Biochemist: The target is a C40 family peptidase from Sphingobium, possibly a single domain of it: MSIGERIAAEALALVGTPFRLRGRDPRTGLDCVGLAMVAFGRAGLPVIEPPAYQLRGTSYRRAETVLGQAGLVDGQGDRPGDLVMVESGPMQLHLMIRANAGHVHAHAGLGRIVMMPGPSIWPVLGVWRAE

The starting design is a 75-residue minibinder: MTNEEKYELLKKEMKETISFLEDYIKKHPPDDDLTIFAKDQLQEIKETKKYISPSQPELILFYLEVLRRVKKRLQ

Predicted starting complex, target first:
């Protein structure tokens, strides 16, 4: 399996994990940052900690800096394991992980990590890829 | 149901859920955790409404469940 396929597999294994704002531990809950950290860590990559941007702001430039320093490159959002940043509302940013059938992300409304089917319907602001 | 019928149901449910959330926010303290949740979900639903289409039946079904769960949490 490619590194991207490993990341996507780890993200999919986290589907059903409870949502918790600022959550970093799958035993107690995760937000979108926690999801990315755990999926990348379990895939064998260095720990990443994207800036806290869930639900309340725009930090694209900060995410670009942190993710670039972690060795991620620009992606297209079309491969498993791509990190996809979207704008899910005014000043609401989310980080999702591309999988074959859709995107894995932490959904506050559903209260858990979910796989949202198909291409992103929310505007994409940036994509990062592990190689 | 056909894909068009699913889409029309979703539009109806979004309109009803938006109204429900607006009323909830109006009637509850703004710093309460459930009020904050309602505000965040309202913003997401409004954004999703801009882009969702009849050609995405799996996403339509997914979002119908989102609407149901959001309302249930606030009842």
């Amino acid at each position: 399996m490619s590194i991207g396929e490993r990341i996507a597999a780890e993200a999919l294994a986290l589907v059903g994990t409870p949502f918790r704002l600022r959550g970093r531990d799958p035993r107690t809950g995760l937000d979108c940052v926690g999801l990315a950290m755990v999926a990348f860590g379990r895939a064998g990559l260095p720990v990443i900690e994207p800036p806290a941007y869930q639900l309340r702001g725009t930090s694209y430039r900060r995410a670009e800096t942190v993710l670039g320093q972690a060795g991620l490159v620009d992606g297209q959002g079309d491969r498993p394991g791509d990190l996809v940043m979207v704008e899910s509302g005014p000043m609401q940013l989310h980080l999702m992980i591309r999988a074959n059938a859709g995107h894995v992300h932490a959904h506050a409304g559903l209260g858990r990590i979910v796989m949202m089917p198909g291409p992103s319907i929310w505007p994409v602001l940036g994509v990062w890829r592990a190689e | 149901m056909t894909n068009e019928e699913k889409y029309e149901l979703l539009k109806k449910e979004m309109k009803e859920t938006i109204s429900f959330l607006e009323d909830y926010i109006k009637k509850h303290p703004p710093d309460d955790d459930l009020t904050i949740f309602a505000k965040d979900q309202l913003q997401e639903i409004k954004e999703t409404k801009k882009y969702i289409s009849p050609s995405q039946p799996e996403l339509i079904l997914f979002y119908l469940e989102v609407l149901r769960r959001v309302k249930k949490r606030l009842q």

How does it sit?

Structural biologist: Its second and third helices lie across a patch of target strands and loops. From helix 2, Glu44 hydrogen-bonds to the target's His107, Thr48 to Trp122, and Asp40 pairs with Arg56. From helix 3, Leu59, Phe62 and Val66 cover a largely nonpolar surface that includes the target's Leu110, Val114, Met116 and Ile121. These structures are predicted, and every binding outcome is computed from them rather than measured.

Biochemist: What does D40E do?

Structural biologist: It is predicted to boost binding, and this variant becomes the current lead. In helix 2, Glu40 keeps the salt bridge that aspartate makes with the target's Arg56, while adding packing and a backbone hydrogen bond with Gln92. The extra methylene probably lets it reach both neighbours comfortably.

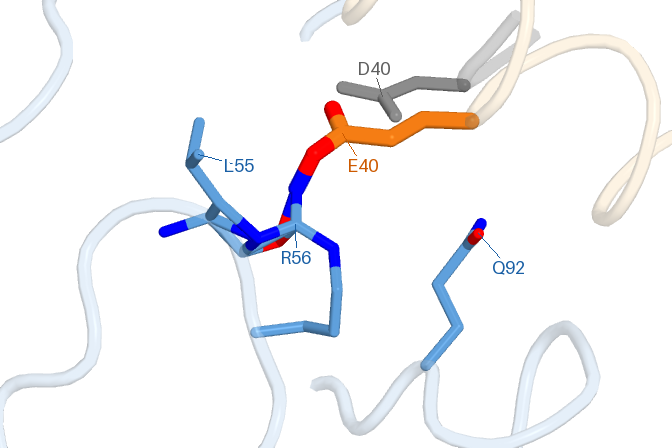
D40E beside the target's Leu55, Arg56 and Gln92, with the old side chain gray, the new one orange and target residues blue. Only one of the repeated predictions is pictured each time, with dashes for its possible hydrogen bonds; some don't hold up in repeat predictions, and the text doesn't count them.

Biochemist: What about E40D, E44T and V66I together?

Structural biologist: That is a large predicted loss, and the binder has no reliable placement. In the lead, Glu40 engages the target's Arg56 and Gln92, Glu44 bonds to His107, and Val66 rests on His107 and Leu110. The starting design docks with Asp40, so the other mutations are likelier culprits, but their effects can't be separated.

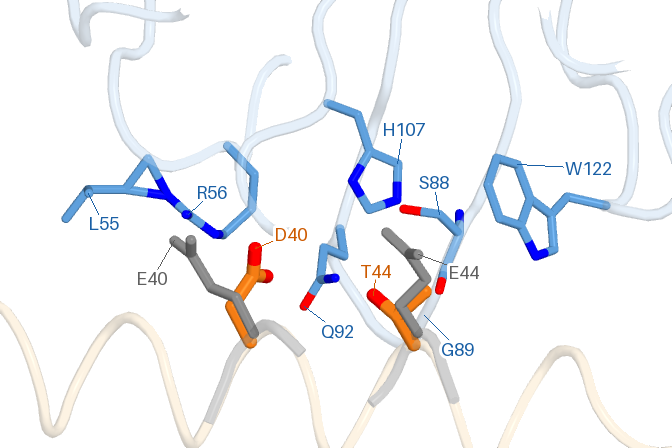
E44T and E40D overlaid on the lead's pose, near the target's Arg56, Gln92, His107 and Trp122.

Biochemist: And E65D, in helix 3?

Structural biologist: It is expected to be a much weaker binder. Glu65 lies against the target's Leu110, whereas aspartate only grazes Leu110 and Arg112. Since the charge is unchanged, reach seems to matter, although so small a contact change hardly explains the size of the drop.

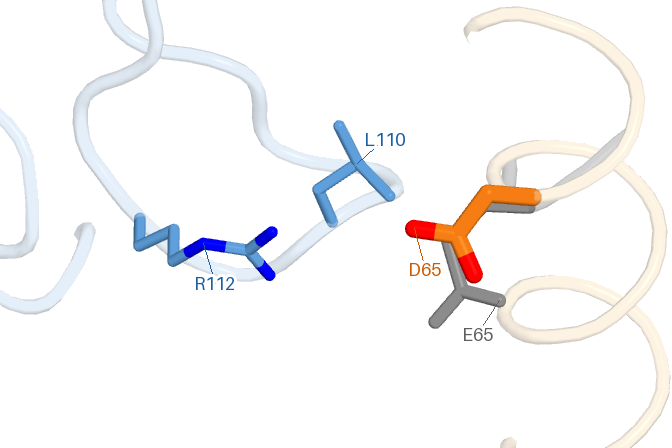
E65D with the target's Leu110 and Arg112.

Biochemist: How does T48M fare?

Structural biologist: It underperforms badly in silico. Thr48, in helix 2, nestles against the target's Ile121 and hydrogen-bonds to Trp122; with methionine, no dependable complex emerges. A longer side chain without a hydroxyl plausibly both crowds the spot and forfeits the bond.

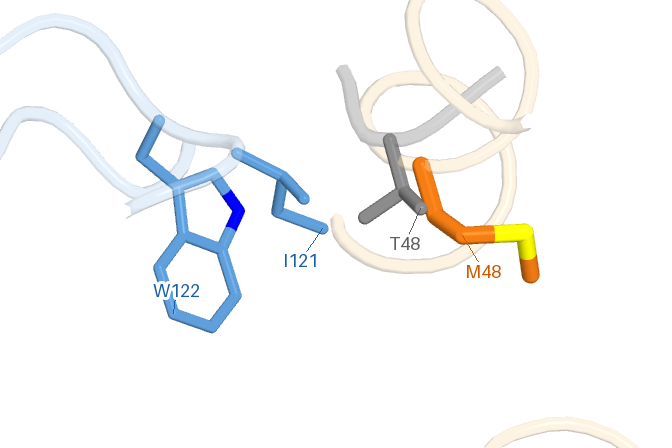
T48M with the target's Ile121 and Trp122.

Biochemist: Next door, what happens with E47D?

Structural biologist: The predicted effect is strongly negative. Glu47 lies along the target's Ser88, Gly89 and Trp122, but the aspartate variant's docking is too uncertain to read. Perhaps holding the carboxylate closer to the helix puts its charge somewhere poorly solvated.

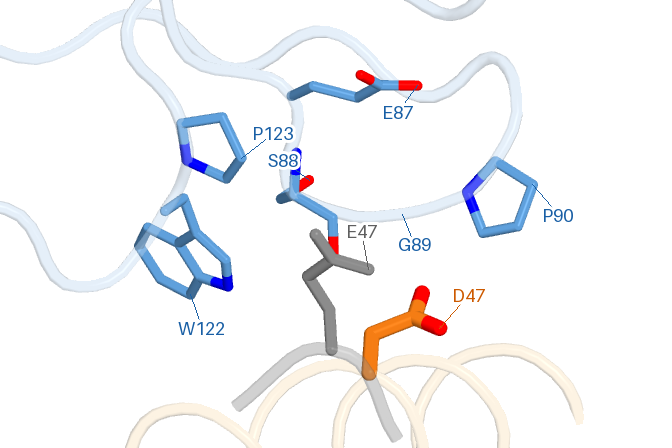
E47D with the target's Ser88, Gly89 and Trp122.

Biochemist: What does E44N do?

Structural biologist: It is predicted to diminish binding sharply, leaving no trustworthy arrangement of the two chains. Glu44 bonds to the target's His107 and leans on Trp122. Asparagine is shorter and neutral, as is the threonine tried there earlier, so the site likely needs glutamate's reach, its charge or both.

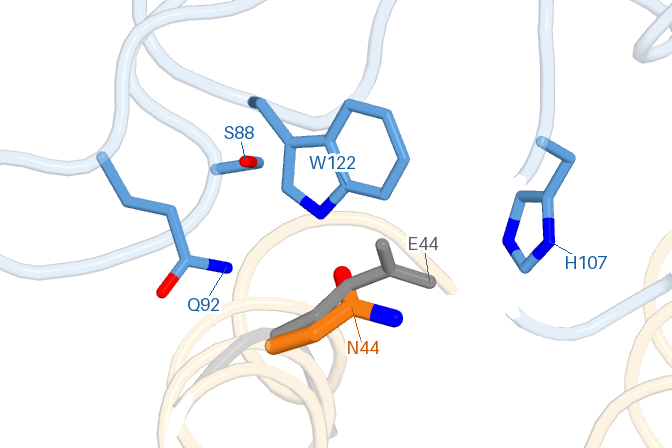
E44N overlaid on the lead's pose, near the target's His107 and Trp122.

Biochemist: And K39Q?

Structural biologist: The predicted effect is neutral, so the lead keeps lysine. Lys39, in helix 2, just brushes the target's Gln92, and glutamine makes no lasting contact. There is apparently little to lose at this edge.

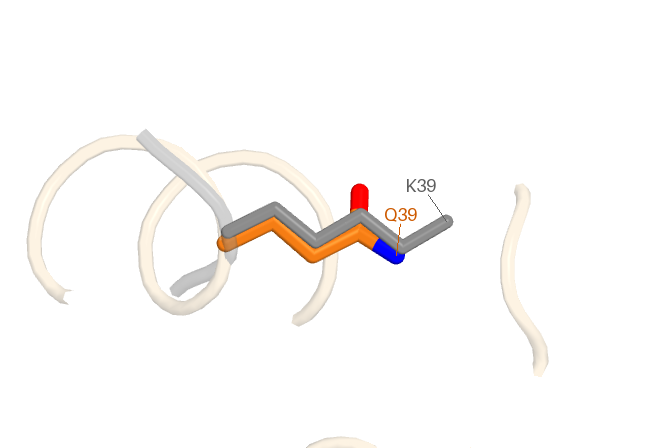
K39Q, with no target residue close enough to be drawn.

Biochemist: How about E40H, Y63D and R69Q combined?

Structural biologist: They bring a large predicted loss, with no convincing docking. In the lead, Glu40 pairs with the target's Arg56, Tyr63 in helix 3 packs against Trp122, and Arg69 touches Leu110 while sitting near the like-charged Arg112. Replacing an aromatic ring with a charge beside tryptophan looks costly, but no single mutation can be blamed.

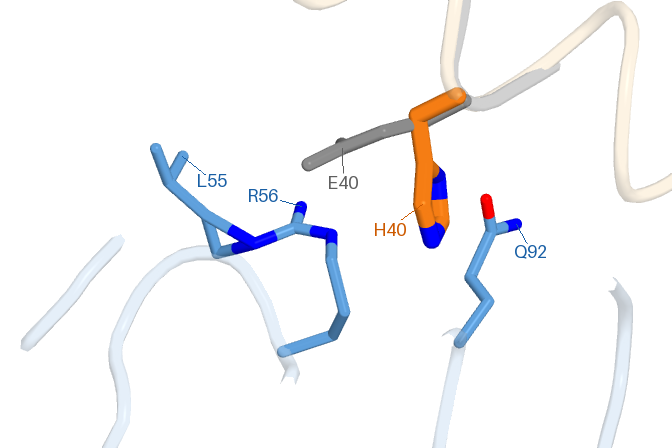
E40H overlaid on the lead's pose, near the target's Leu55, Arg56 and Gln92.

Biochemist: What comes of V70F?

Structural biologist: This variant is expected to be a far weaker binder. Val70, in helix 3, sits against Gly109 in a target loop, and with phenylalanine the binder finds no settled position. Glycine lets a partner approach the backbone closely, which probably leaves no room for a ring.

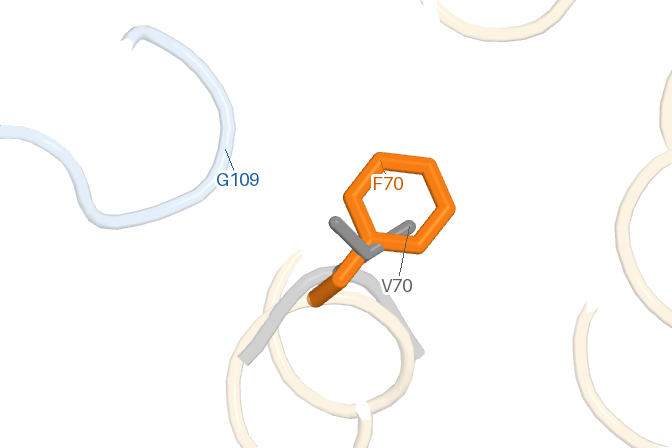
V70F overlaid on the lead's pose, near the target's Gly109.

Biochemist: And E47Y with Y51V and Y63N?

Structural biologist: The combination underperforms severely in silico, and its placement is unreliable. In the lead, Tyr51 covers the target's Ile121 and Pro123, while Glu47 and Tyr63 both touch Trp122. Removing both tyrosines may strip too much cover from that loop, though the mutations are confounded.

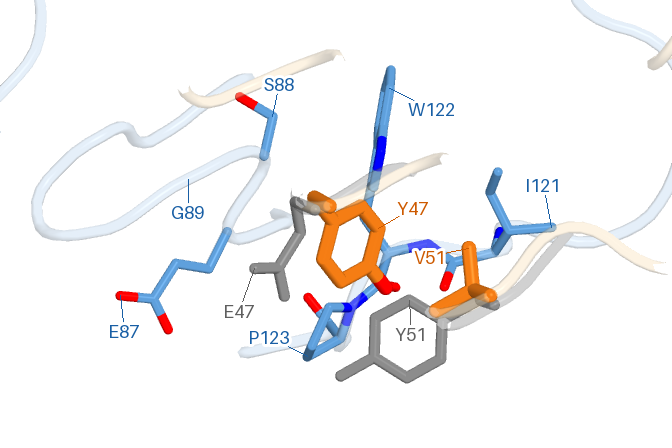
E47Y and Y51V overlaid on the lead's pose, near the target's Ser88, Ile121, Trp122 and Pro123.

Biochemist: What about E47Y alone?

Structural biologist: The predicted effect is negative, though less so than with the triple. Tyrosine keeps glutamate's contacts, hydrogen-bonds to the target's Glu87, and reaches Pro90 and Pro123. Elsewhere, the binder's Gln41 gains Gly109, but Glu40 loses Gln92 and Gln43 loses Pro90. The ring seems to shift helix 2, so a richer local contact need not make a better interface.

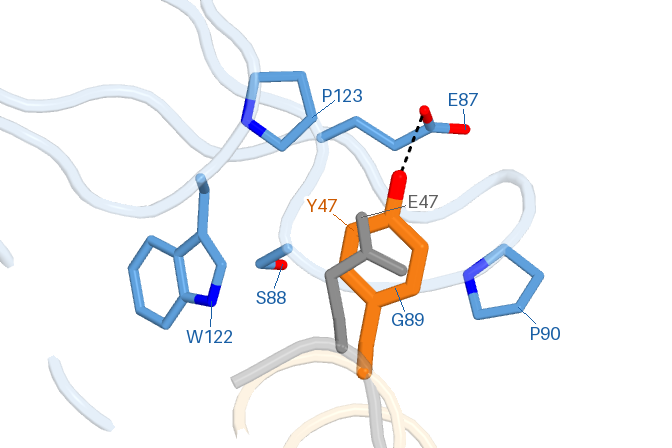
E47Y with the target's Glu87, Ser88, Gly89, Pro90, Trp122 and Pro123.

Biochemist: How does Y63W do?

Structural biologist: It is predicted to diminish binding. Both tyrosine and tryptophan pack against the target's Trp122, so the contacts don't explain the drop. The larger ring may simply fit less well.

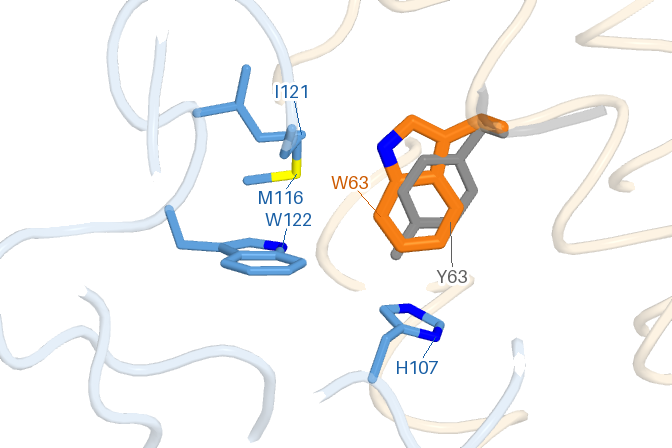
Y63W with the target's His107, Met116, Ile121 and Trp122.

Biochemist: And F62Y?

Structural biologist: It is expected to be a stronger binder and becomes the current lead. Tyr62, in helix 3, retains phenylalanine's packing on the target's Leu110, Val114, Met116 and Pro117, and adds a hydrogen bond to His105. The binder's Glu44 also settles against His107, and Arg69 is no longer close to Arg112. The hydroxyl likely helps by finding a polar partner without sacrificing nonpolar contact.

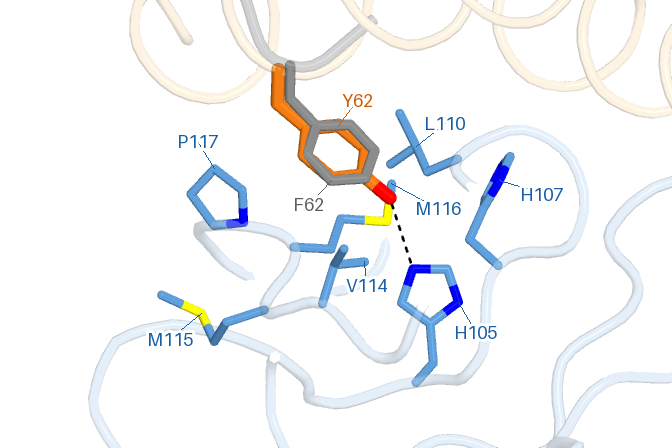
F62Y with the target's His105, Leu110, Val114, Met116 and Pro117.

Biochemist: What happens with E47T, R68Y and R69E?

Structural biologist: Together they give a predicted gain, and all three carry forward in the new lead. Thr47 touches only the target's Ser88, giving up Gly89 and Trp122. Position 68 has no steady contact either way, and Glu69 lies on Leu110 as arginine does. Meanwhile, the binder's Glu65 gains packing on Leu110 and a salt bridge to Arg112. A more negative helix 3 may suit that arginine, but no mutation earns the credit alone. Evidently, position 47 can do without glutamate's length and charge in this setting.

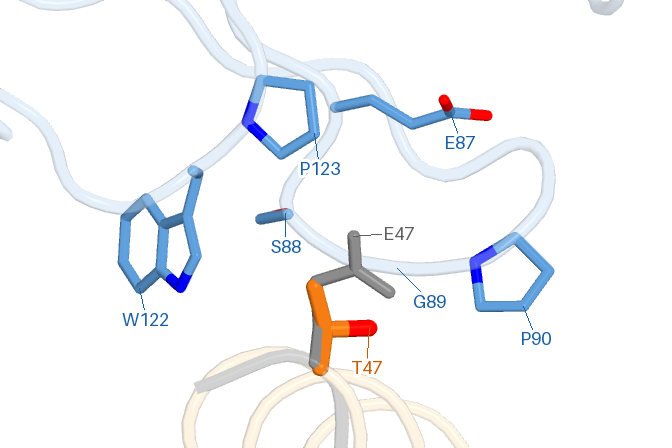
E47T with the target's Ser88, Gly89 and Trp122.

Biochemist: How about P29L, E40M and V70I?

Structural biologist: The predicted effect is heavily negative. Loop position 29 makes no consistent target contact with either residue. Met40 keeps the packing and backbone bond with the target's Gln92 and adds Tyr53; Glu40 already lacks its Arg56 salt bridge in this lead. Ile70 only skims Gly109, where valine packs. Extra bulk there, or a loop altered by losing proline, could be responsible, but the cause is unresolved.

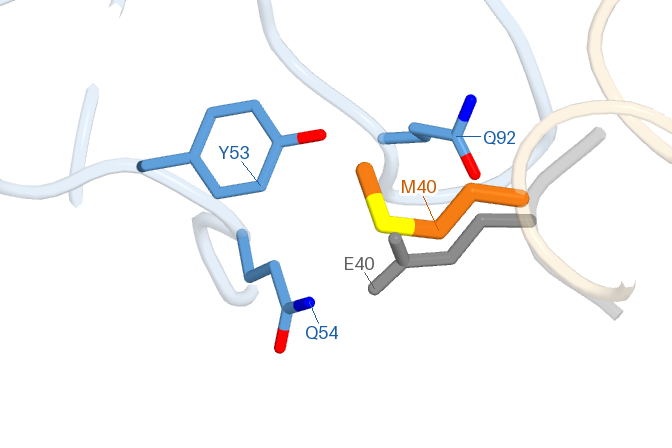
E40M with the target's Tyr53, Gln54 and Gln92.

Biochemist: What does L59Q do?

Structural biologist: Predicted binding is essentially unchanged, and leucine stays. Leu59, in helix 3, rests on the target's Met116 and Ile121. Glutamine gives up Met116, keeps Ile121, touches Pro117, and hydrogen-bonds to the backbone of Pro117 and Pro119. The binder's Thr47, Ile52 and Gln56 also pick up contacts. These gains may just offset the lost hydrophobic packing.

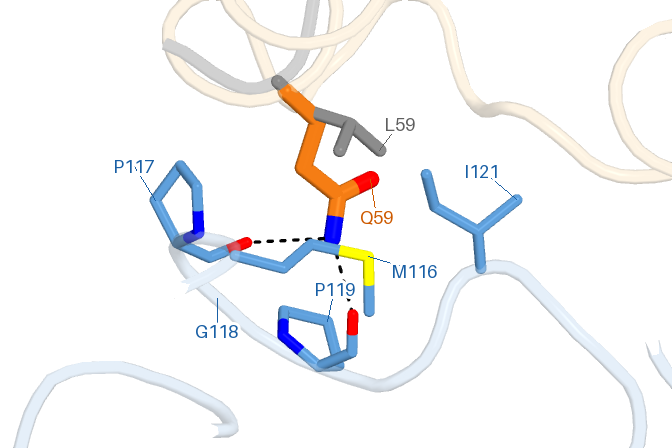
L59Q with the target's Met116, Pro117, Pro119 and Ile121.

Biochemist: And V66T?

Structural biologist: It falls far behind the lead in silico. Threonine touches the target's His107 and Leu110 just as valine does, but the binder's Glu44 loses its packing on His107, while Tyr62 gains packing and a hydrogen bond there. Swapping a methyl for a hydroxyl probably puts polarity into a sheltered spot and disturbs the arrangement around that histidine.

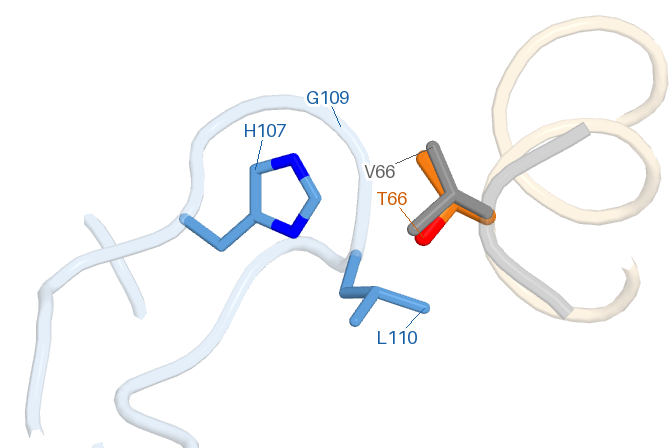
V66T with the target's His107, Gly109 and Leu110.

Biochemist: Which design comes out best overall?

Structural biologist: The one carrying D40E, E47T, F62Y, R68Y and R69E, which has a confidently modelled interface and is expected to be a much stronger binder than the start: MTNEEKYELLKKEMKETISFLEDYIKKHPPDDDLTIFAKEQLQEIKTTKKYISPSQPELILYYLEVLYEVKKRLQ

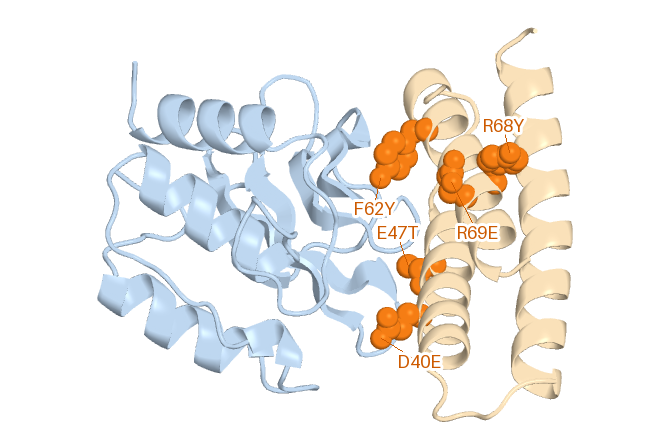
The whole final complex, with the target pale blue, the binder pale orange and side chains that differ from the start as orange spheres.

Biochemist: So what does this target want from a binder?

Structural biologist: The predictions favor close-fitting side chains around the target's His107, Leu110 and Trp122. On the binder's helix 2, that means glutamate at 44 for His107, threonine at 48 for Ile121 and Trp122, and glutamate over aspartate at 40, beside Gln92. On helix 3, they favor tyrosine at 62 to cover the nonpolar patch and bond to His105, glutamate at 65 to reach Leu110 and Arg112, and compact, nonpolar valines at 66 and 70. Tyrosine beats tryptophan at 63. Tyr51 has support only from a combined variant, as do Thr47, Tyr68 and Glu69.

Positions 39 and 59 tolerate glutamine. Elsewhere, the predictions argue against shortening the glutamates at 44 and 65, placing aspartate or tyrosine at 47, adding bulk at 48 or 70, and putting a hydroxyl at 66.